Designing a minibinder against an Exiguobacterium FMN-binding protein

The surface this binder covers is a patchwork of loops, helices and a little strand, with polar and charged side chains surrounding a few hydrophobic ones. It belongs to a pyridoxamine 5'-phosphate oxidase-related FMN-binding protein from Exiguobacterium, possibly one domain of it. Every structure and effect here comes from prediction, and no binding was measured.

Target sequence: MASKATFELTAAQERLLNDMPLTFLVGFDEAKRWPISHAISWVQALDAVTVRFALTRNSHIVTILTTEKTAGLIFIEDGQSYHVLLSAIREFDPAVKPSLHLRFFEGHVEEVRNISFYGAAYAQPEITKTYDIRAAEKLDREVKESLHS

Starting binder, a helical protein of 89 residues: SLAELLRRAFRAADNGRPRDVVKYLRQLVVEMSPGKYASAEKEIDKLEQLIEQGYDVNDQAEELMVIIRALIADDDTPAMKGVLAEADS

Folding the sequences together gives this model.
């Protein structure tokens, strides 16, 4: 094989994901025959082929993840948009648990697709916390710690 | 008790009853410190507005529960001490 760059995250993509940016988790609801998506930020790249993320306990997309074991992650990095194809999605129980009712998942990176259209570069979207910043930052640190444990 | 209100709100979210989530959380958050109360009321108001606009808010109601628990965890008032531990017992 001449290159495997499209089958793993770049170091820049790992760094971007580890900053917990606006990310879209995408799945397919086989029962309704519709794509389902959810905006998330609690994402970590453990390495170039391993991604972890956290969701609320009863999120609709959680049902899809436990059944289909595949999903997509969409994010913007360096002015372009990417779609990461995840397989072998499994739920795990973190060793360091936040006091929150969250569910934690790990997926294997099958492919990284550049889905950008030509003639444009995208501004990097930013998340602004709308509630008490001290509480919000504490929550993010706890979830990040759980995702690495 | 505050822990009971939190449990009721959580069950309401779990069962797709977002108006009850708003009701129980408004009763709970009055006991927060002023800054946490202001944050909580703003987020509760936002959920109520989405309900009134007719959106399906089941995911948002659960996410509000996560935010409320984070505010409780970071609230220094004596009233909030131990509320999460009691609610989870």
């Amino acid at each position: 094989m001449a290159s495997k760059a499209t089958f793993e995250l770049t170091a820049a993509q790992e760094r971007l994901l580890n900053d917990m940016p606006l990310t879209f988790l995408v799945g397919f609801d086989e029962a309704k025959r519709w794509p389902i998506s959810h905006a998330i930020s609690w994402v970590q790249a453990l390495d170039a082929v391993t991604v972890r993320f956290a969701l609320t306990r009863n999120s609709h997309i959680v049902t899809i993840l436990t059944t289909e074991k595949t999903a997509g992650l969409i994010f913007i990095e360096d002015g372009q948009s990417y779609h990461v194809l995840l397989s072998a999605i499994r739920e795990f129980d973190p060793a360091v648990k936040p006091s929150l009712h969250l569910r934690f998942f790990e997926g294997h990176v099958e492919e990284v697709r550049n889905i950008s259209f030509y003639g444009a570069a995208y501004a990097q979207p930013e998340i602004t916390k709308t509630y008490d910043i001290r509480a919000a930052e504490k929550l993010d640190r706890e979830v990040k710690e759980s995702l690495h444990s | 008790s505050l822990a009971e209100l939190l449990r009721r709100a959580f069950r309401a979210a779990d069962n797709g009853r977002p108006r009850d989530v708003v009701k129980y959380l408004r009763q709970l958050v009055v006991e927060m410190s002023p800054g946490k109360y202001a944050s909580a009321e703003k987020e509760i108001d936002k959920l109520e507005q989405l309900i009134e606009q007719g959106y399906d808010v089941n995911d948002q109601a659960e996410e509000l529960m996560v935010i409320i628990r984070a505010l409780i965890a970071d609230d220094d008032t004596p009233a909030m001490k131990g509320v999460l531990a009691e609610a989870d017992s």

Each mutant is built from the incumbent, the best design so far, and compared with it. All mutations are in the binder.

What does A70D do in helix 4, where Ala70 rests against the target's Leu139? It is expected to reduce affinity, and the starting design stays. The model cannot place this mutant reliably, probably because a small nonpolar contact has given way to a larger, charged group.

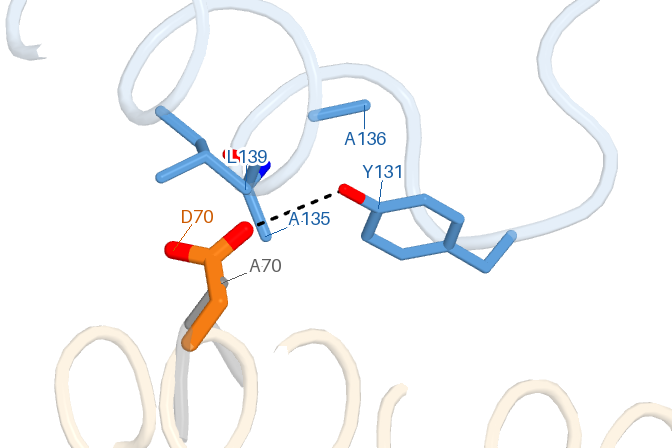
A70D is shown with the target's Tyr131, Ala135, Ala136 and Leu139, with the old side chain gray, the new one orange and target residues blue. Throughout, dashed lines are the polar contacts of just the one model drawn; a bond that most other predictions lack is treated as absent in the text.

How do A9G, E62Q and T77S fare, when only Glu62, in helix 4, touches the target, at Thr56 and Asn58? This mutant comes out far ahead in the prediction, and all three mutations are carried forward. Gln62 still meets both residues and adds a hydrogen bond to Thr56. An amide can donate as well as accept, which may suit this polar loop, though its contribution is not isolated.

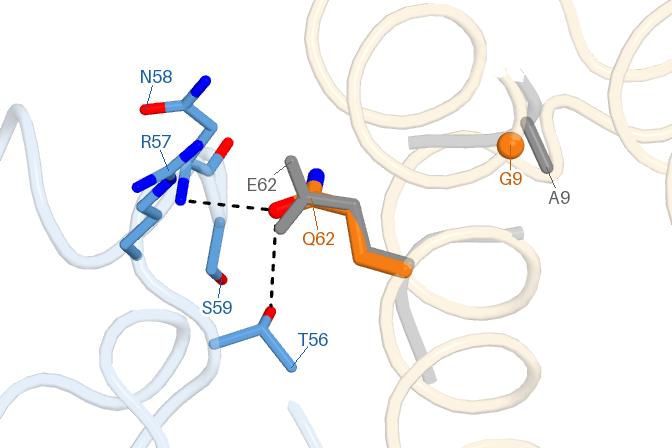
E62Q and A9G are shown with the target's Thr56, Arg57, Asn58 and Ser59.

What follows from K36R, V66M and A73E, given that Lys36 forms a salt bridge with the target's Asp132, Val66 lies against its Leu102 and Ala73 grazes its Lys138? Affinity is expected to fall. Met66 also reaches the target's Ser99, while Glu73 meets its Lys138 but sits near its like-charged Glu142. Arg36 loses the salt bridge, and other helix 3 contacts go too, which may outweigh the gains.

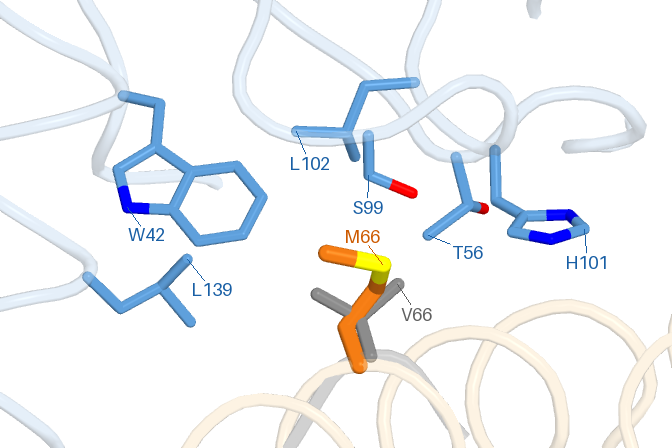
V66M is shown with target residues including Trp42, Ser99, Leu102 and Leu139.

What about Q62D, E63D and L71I, where Gln62 holds the target's Thr56 and Asn58, Glu63 hydrogen-bonds to its His38 and Leu71 leans on its Tyr131? The mutant comes out behind in the prediction. Asp62 and Ile71 keep their partners, but Asp63 only brushes the target's His38, so lost reach is one plausible cost.

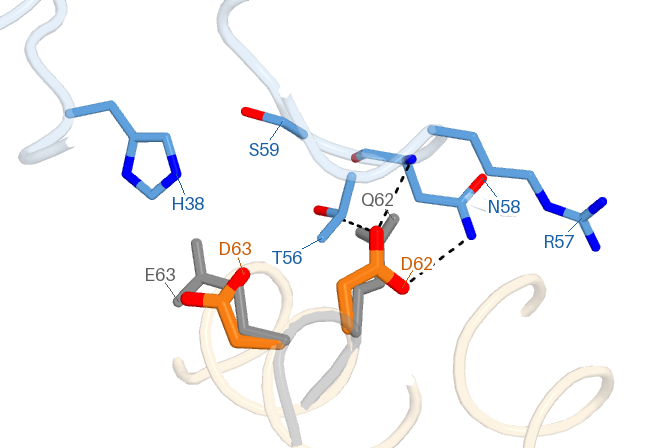
Q62D and E63D are shown with the target's His38, Thr56 and Asn58.

Consider D59E, A70G and D74E: what happens when Asp59 meets the target's His38, Ser59 and His60, Ala70 its Leu139, and Asp74 its Arg134 and Ala135? A large reduction in affinity is expected. No dependable complex emerges. Longer acids may overshoot their partners, and glycine removes a packing methyl group, but these effects cannot be separated.

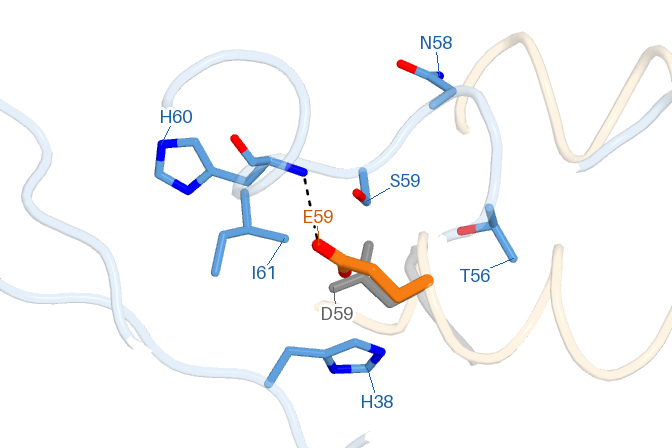
D59E is shown with target residues including His38, Ser59 and His60.

What comes of L25G, at a helix 2 leucine with no lasting target contact? It is expected to enhance affinity and joins the incumbent. Gly25 makes no contact either, yet the binder's Asp56 and Asn58 gain contacts with the target's His60, and Ala73 gains a backbone hydrogen bond to its Lys138. The helices may settle differently, though the contacts do not show why.

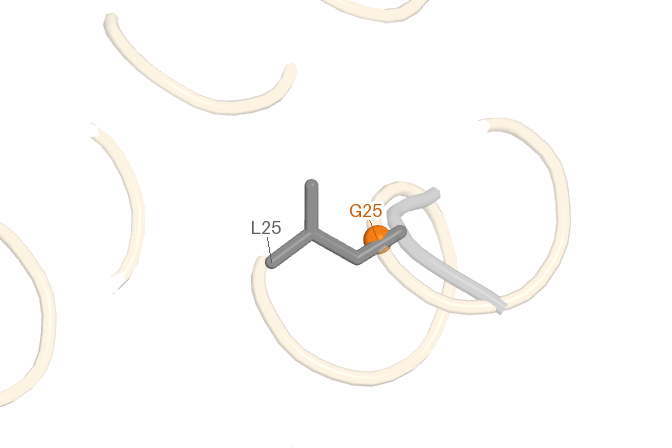
L25G is shown, with no target residue close enough to draw.

How does helix 4 respond to Q62N, I67L and A70I, at residues touching the target's Thr56 and Asn58, its Tyr131 and its Leu139, respectively? The prediction puts this mutant far behind, with no trustworthy binding arrangement. A shorter amide at 62 and extra bulk at 70 are both possible causes.

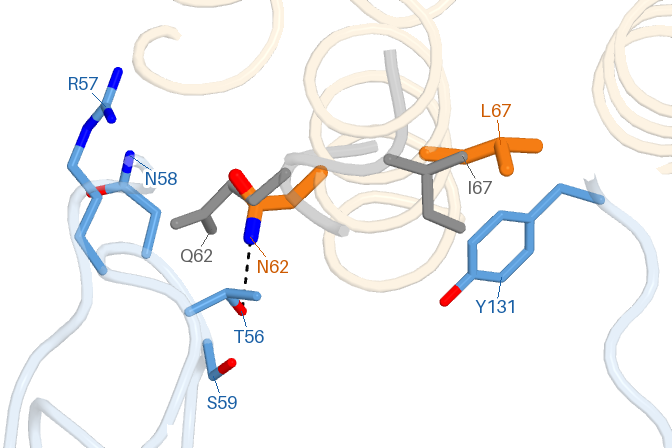
Q62N and I67L are shown with the target's Thr56, Asn58 and Tyr131.

Where do K42R, D59S and D74E lead, with Lys42 bonded to the backbone of the target's Thr130, Asp59 to its Ser59 and His60, and Asp74 to its Arg134? Affinity is expected to drop sharply. Glu74 forms salt bridges with the target's Arg134 and Lys138 but loses a backbone hydrogen bond. The binder's Arg42 and Ser59 make only glancing contact, so the extra salt bridge apparently cannot repay the lost bonds.

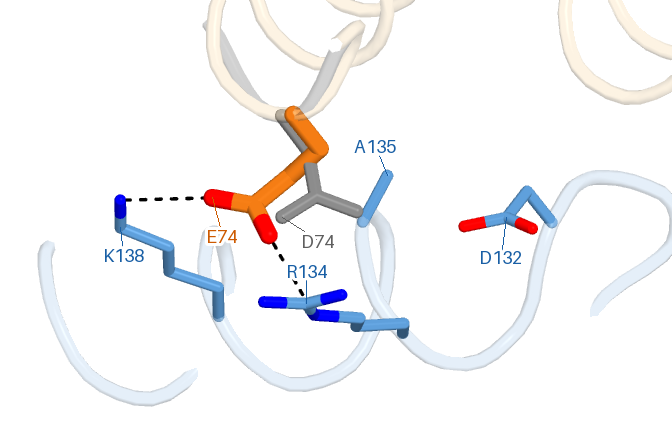
D74E is shown with the target's Asp132, Arg134, Ala135 and Lys138.

What is the effect of N58D, Q62S and L71I, where the binder's Asn58 bonds to the target's Asn58 and His60, Gln62 to its Thr56 and Asn58, and Leu71 touches its Tyr131? In the prediction, this mutant comes out behind. Ile71 keeps its contact, but Asp58 and Ser62 lose their hydrogen bonds, suggesting that this loop suits the original amides.

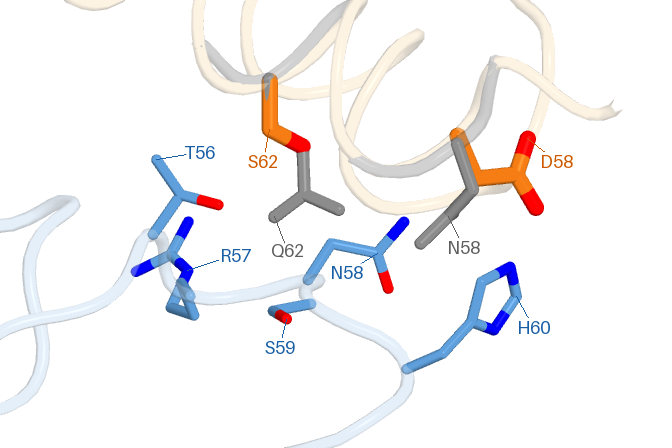
Q62S and N58D are shown with the target's Thr56, Asn58 and His60.

What do Q62N, L71D and D74P bring, replacing residues that meet the target's Thr56 and Asn58, its Tyr131 and its Arg134, respectively? They are expected to reduce affinity greatly, and the binder's placement becomes uncertain. Besides the shorter amide, a charge replaces a hydrophobic contact and proline removes a salt-bridging acid, any of which could matter.

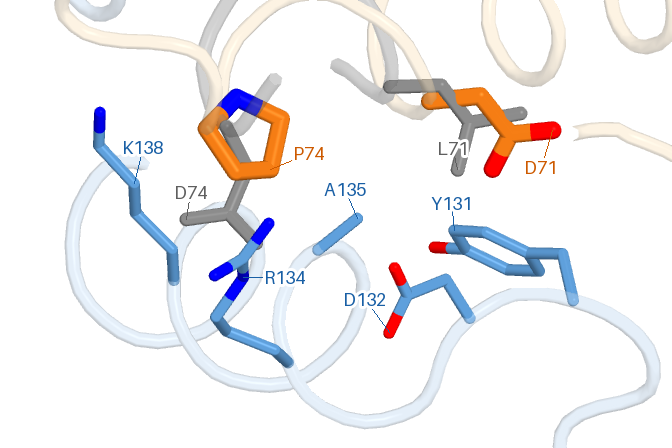
D74P and L71D are shown with target residues including Tyr131, Asp132 and Arg134.

What happens with R11E, V29A and Y37R, in helices 1, 2 and 3, where none of the old residues steadily touches the target? The mutant comes out ahead in the prediction and becomes the incumbent. The new residues also stay clear. Gln62 gains a hydrogen bond to the backbone of the target's Arg57, and Val66 trades its Leu102 for its Leu139. The effect seems indirect, and no single mutation can be credited.

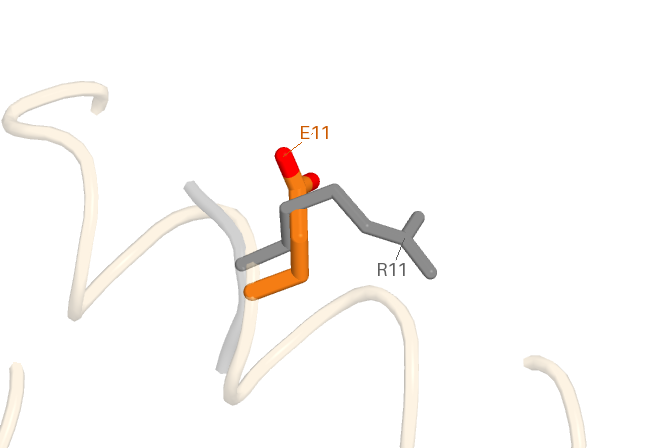
R11E is shown, with no target residue near enough to include.

How do K42R, I67L and L71Y perform, given Lys42's bond to the target's Thr130 and the packing of Ile67 and Leu71 against its Tyr131? Expected affinity falls a long way. Leu67 keeps its contact and Tyr71 adds the target's Asp132 and Ala135, but Arg42 loses its hydrogen bond and the binder's Ser39 stops packing against Tyr131. The larger ring may crowd this patch.

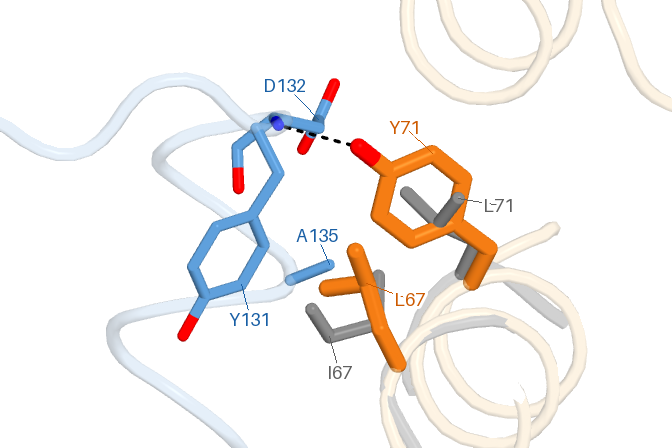
L71Y and I67L are shown with the target's Tyr131, Asp132 and Ala135.

What does F10D do in helix 1, where Phe10 lies against the target's His101? This single mutation comes out far behind in the prediction. Asp10 scarcely reaches the histidine, and contacts with the target's His60 disappear too. The broad aromatic face probably helps seat the binder, and new His101 contacts from the binder's Arg69 and Asp88 do not compensate.

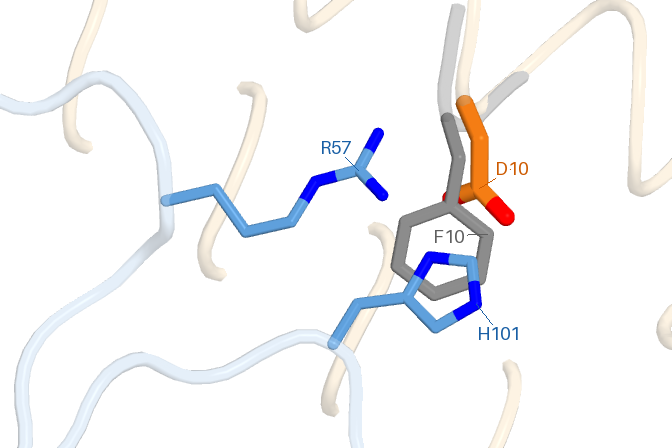
F10D is shown with the target's Arg57 and His101.

What results from K42R, E43K and A70N, when Lys42 and Glu43 bond to the target's Thr130, Glu43 also touches its Tyr131, and Ala70 its Leu139? A steep loss of affinity is expected, and no convincing complex forms. Charge reversal at 43 and a larger polar group at 70 are both suspects, as is Arg42.

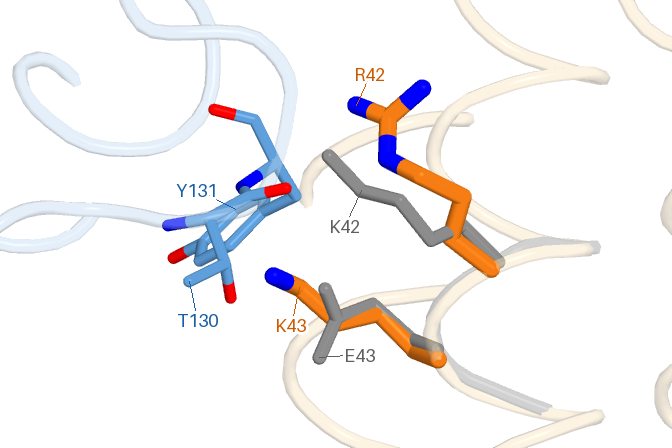
E43K and K42R, laid onto the incumbent's pose, are shown with the target's Thr130 and Tyr131.

And Q62N alone, where Gln62 bonds to the target's Thr56 and the backbone of its Arg57 and Asn58? The prediction leaves it far behind. Asn62 still touches Thr56 but makes none of those bonds, and contacts with the target's His60 are lost. With the amide unchanged and one methylene missing, reach is the likely issue.

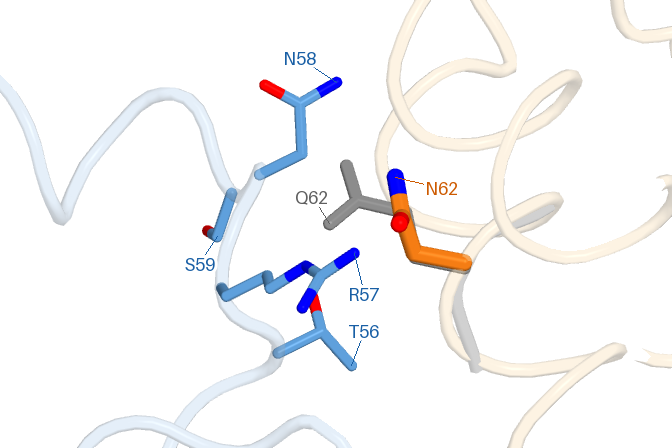
Q62N is shown with the target's Thr56, Arg57, Asn58 and Ser59.

What about S39A, D56S and A70L, with the binder's Ser39 against the target's Tyr131 and Asp132, Asp56 bonded to its His60, and Ala70 on its Leu139? Together they are expected to reduce affinity markedly. The model finds no secure placement. Two hydrogen-bonding groups are removed or altered, and leucine may be too large at 70.

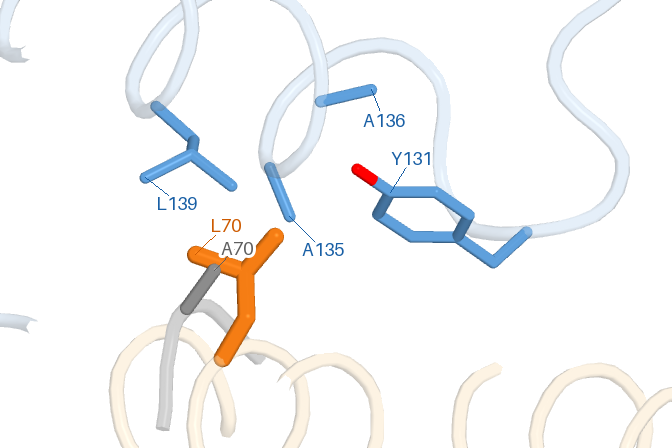
A70L is shown with the target's Tyr131, Ala135, Ala136 and Leu139.

What does A73P change, at a helix 4 residue whose backbone bonds to the target's Lys138? The mutant comes out far behind in the prediction. Pro73 has no lasting contact, Lys36 loses its salt bridge to the target's Asp132, and new contacts appear around its Leu100 and His101. Proline probably distorts the helix and shifts the binder.

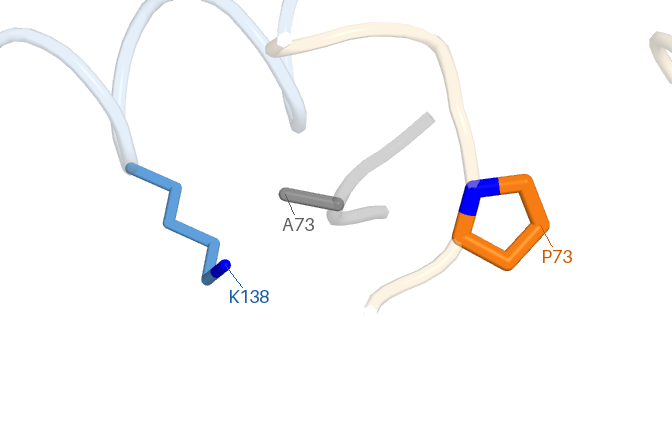
A73P is shown with the target's Lys138.

The best design overall carries A9G, R11E, L25G, V29A, Y37R, E62Q and T77S. It comes out far ahead of the start in the prediction, with a confidently modelled interface, although only Gln62 among the new residues steadily touches the target.

Final binder: SLAELLRRGFEAADNGRPRDVVKYGRQLAVEMSPGKRASAEKEIDKLEQLIEQGYDVNDQAQELMVIIRALIADDDSPAMKGVLAEADS

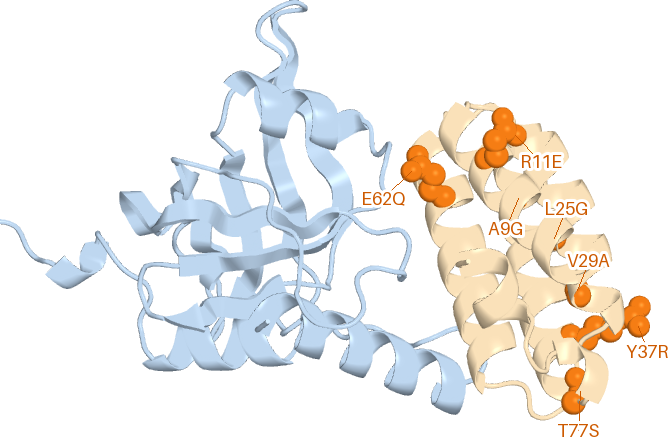
The whole final complex is shown with the target pale blue, the binder pale orange and side chains that differ from the start as orange spheres.

For this target, the predictions favor a binder anchored by helix 4. They favor glutamine at 62, reaching the target's Thr56 to Asn58, and an aromatic residue at 10 against its His101. Alanine suits 70, beside the target's Leu139: every mutant that changed it lost a reliable placement, though only aspartate was tried alone.

Other preferences rest on combined mutations and are less certain. The predictions favor Asp56, Asn58, Asp59 and Glu63 facing the target's His38, Ser59 and His60, aliphatic residues at 67 and 71 against its Tyr131, and Asp74 paired with its Arg134. In helix 3, they favor Lys36, Ser39, Lys42 and Glu43 along the target's Thr130 to Asp132. They disfavor shorter side chains at 62, an acid at 10 or 70, and proline at 73.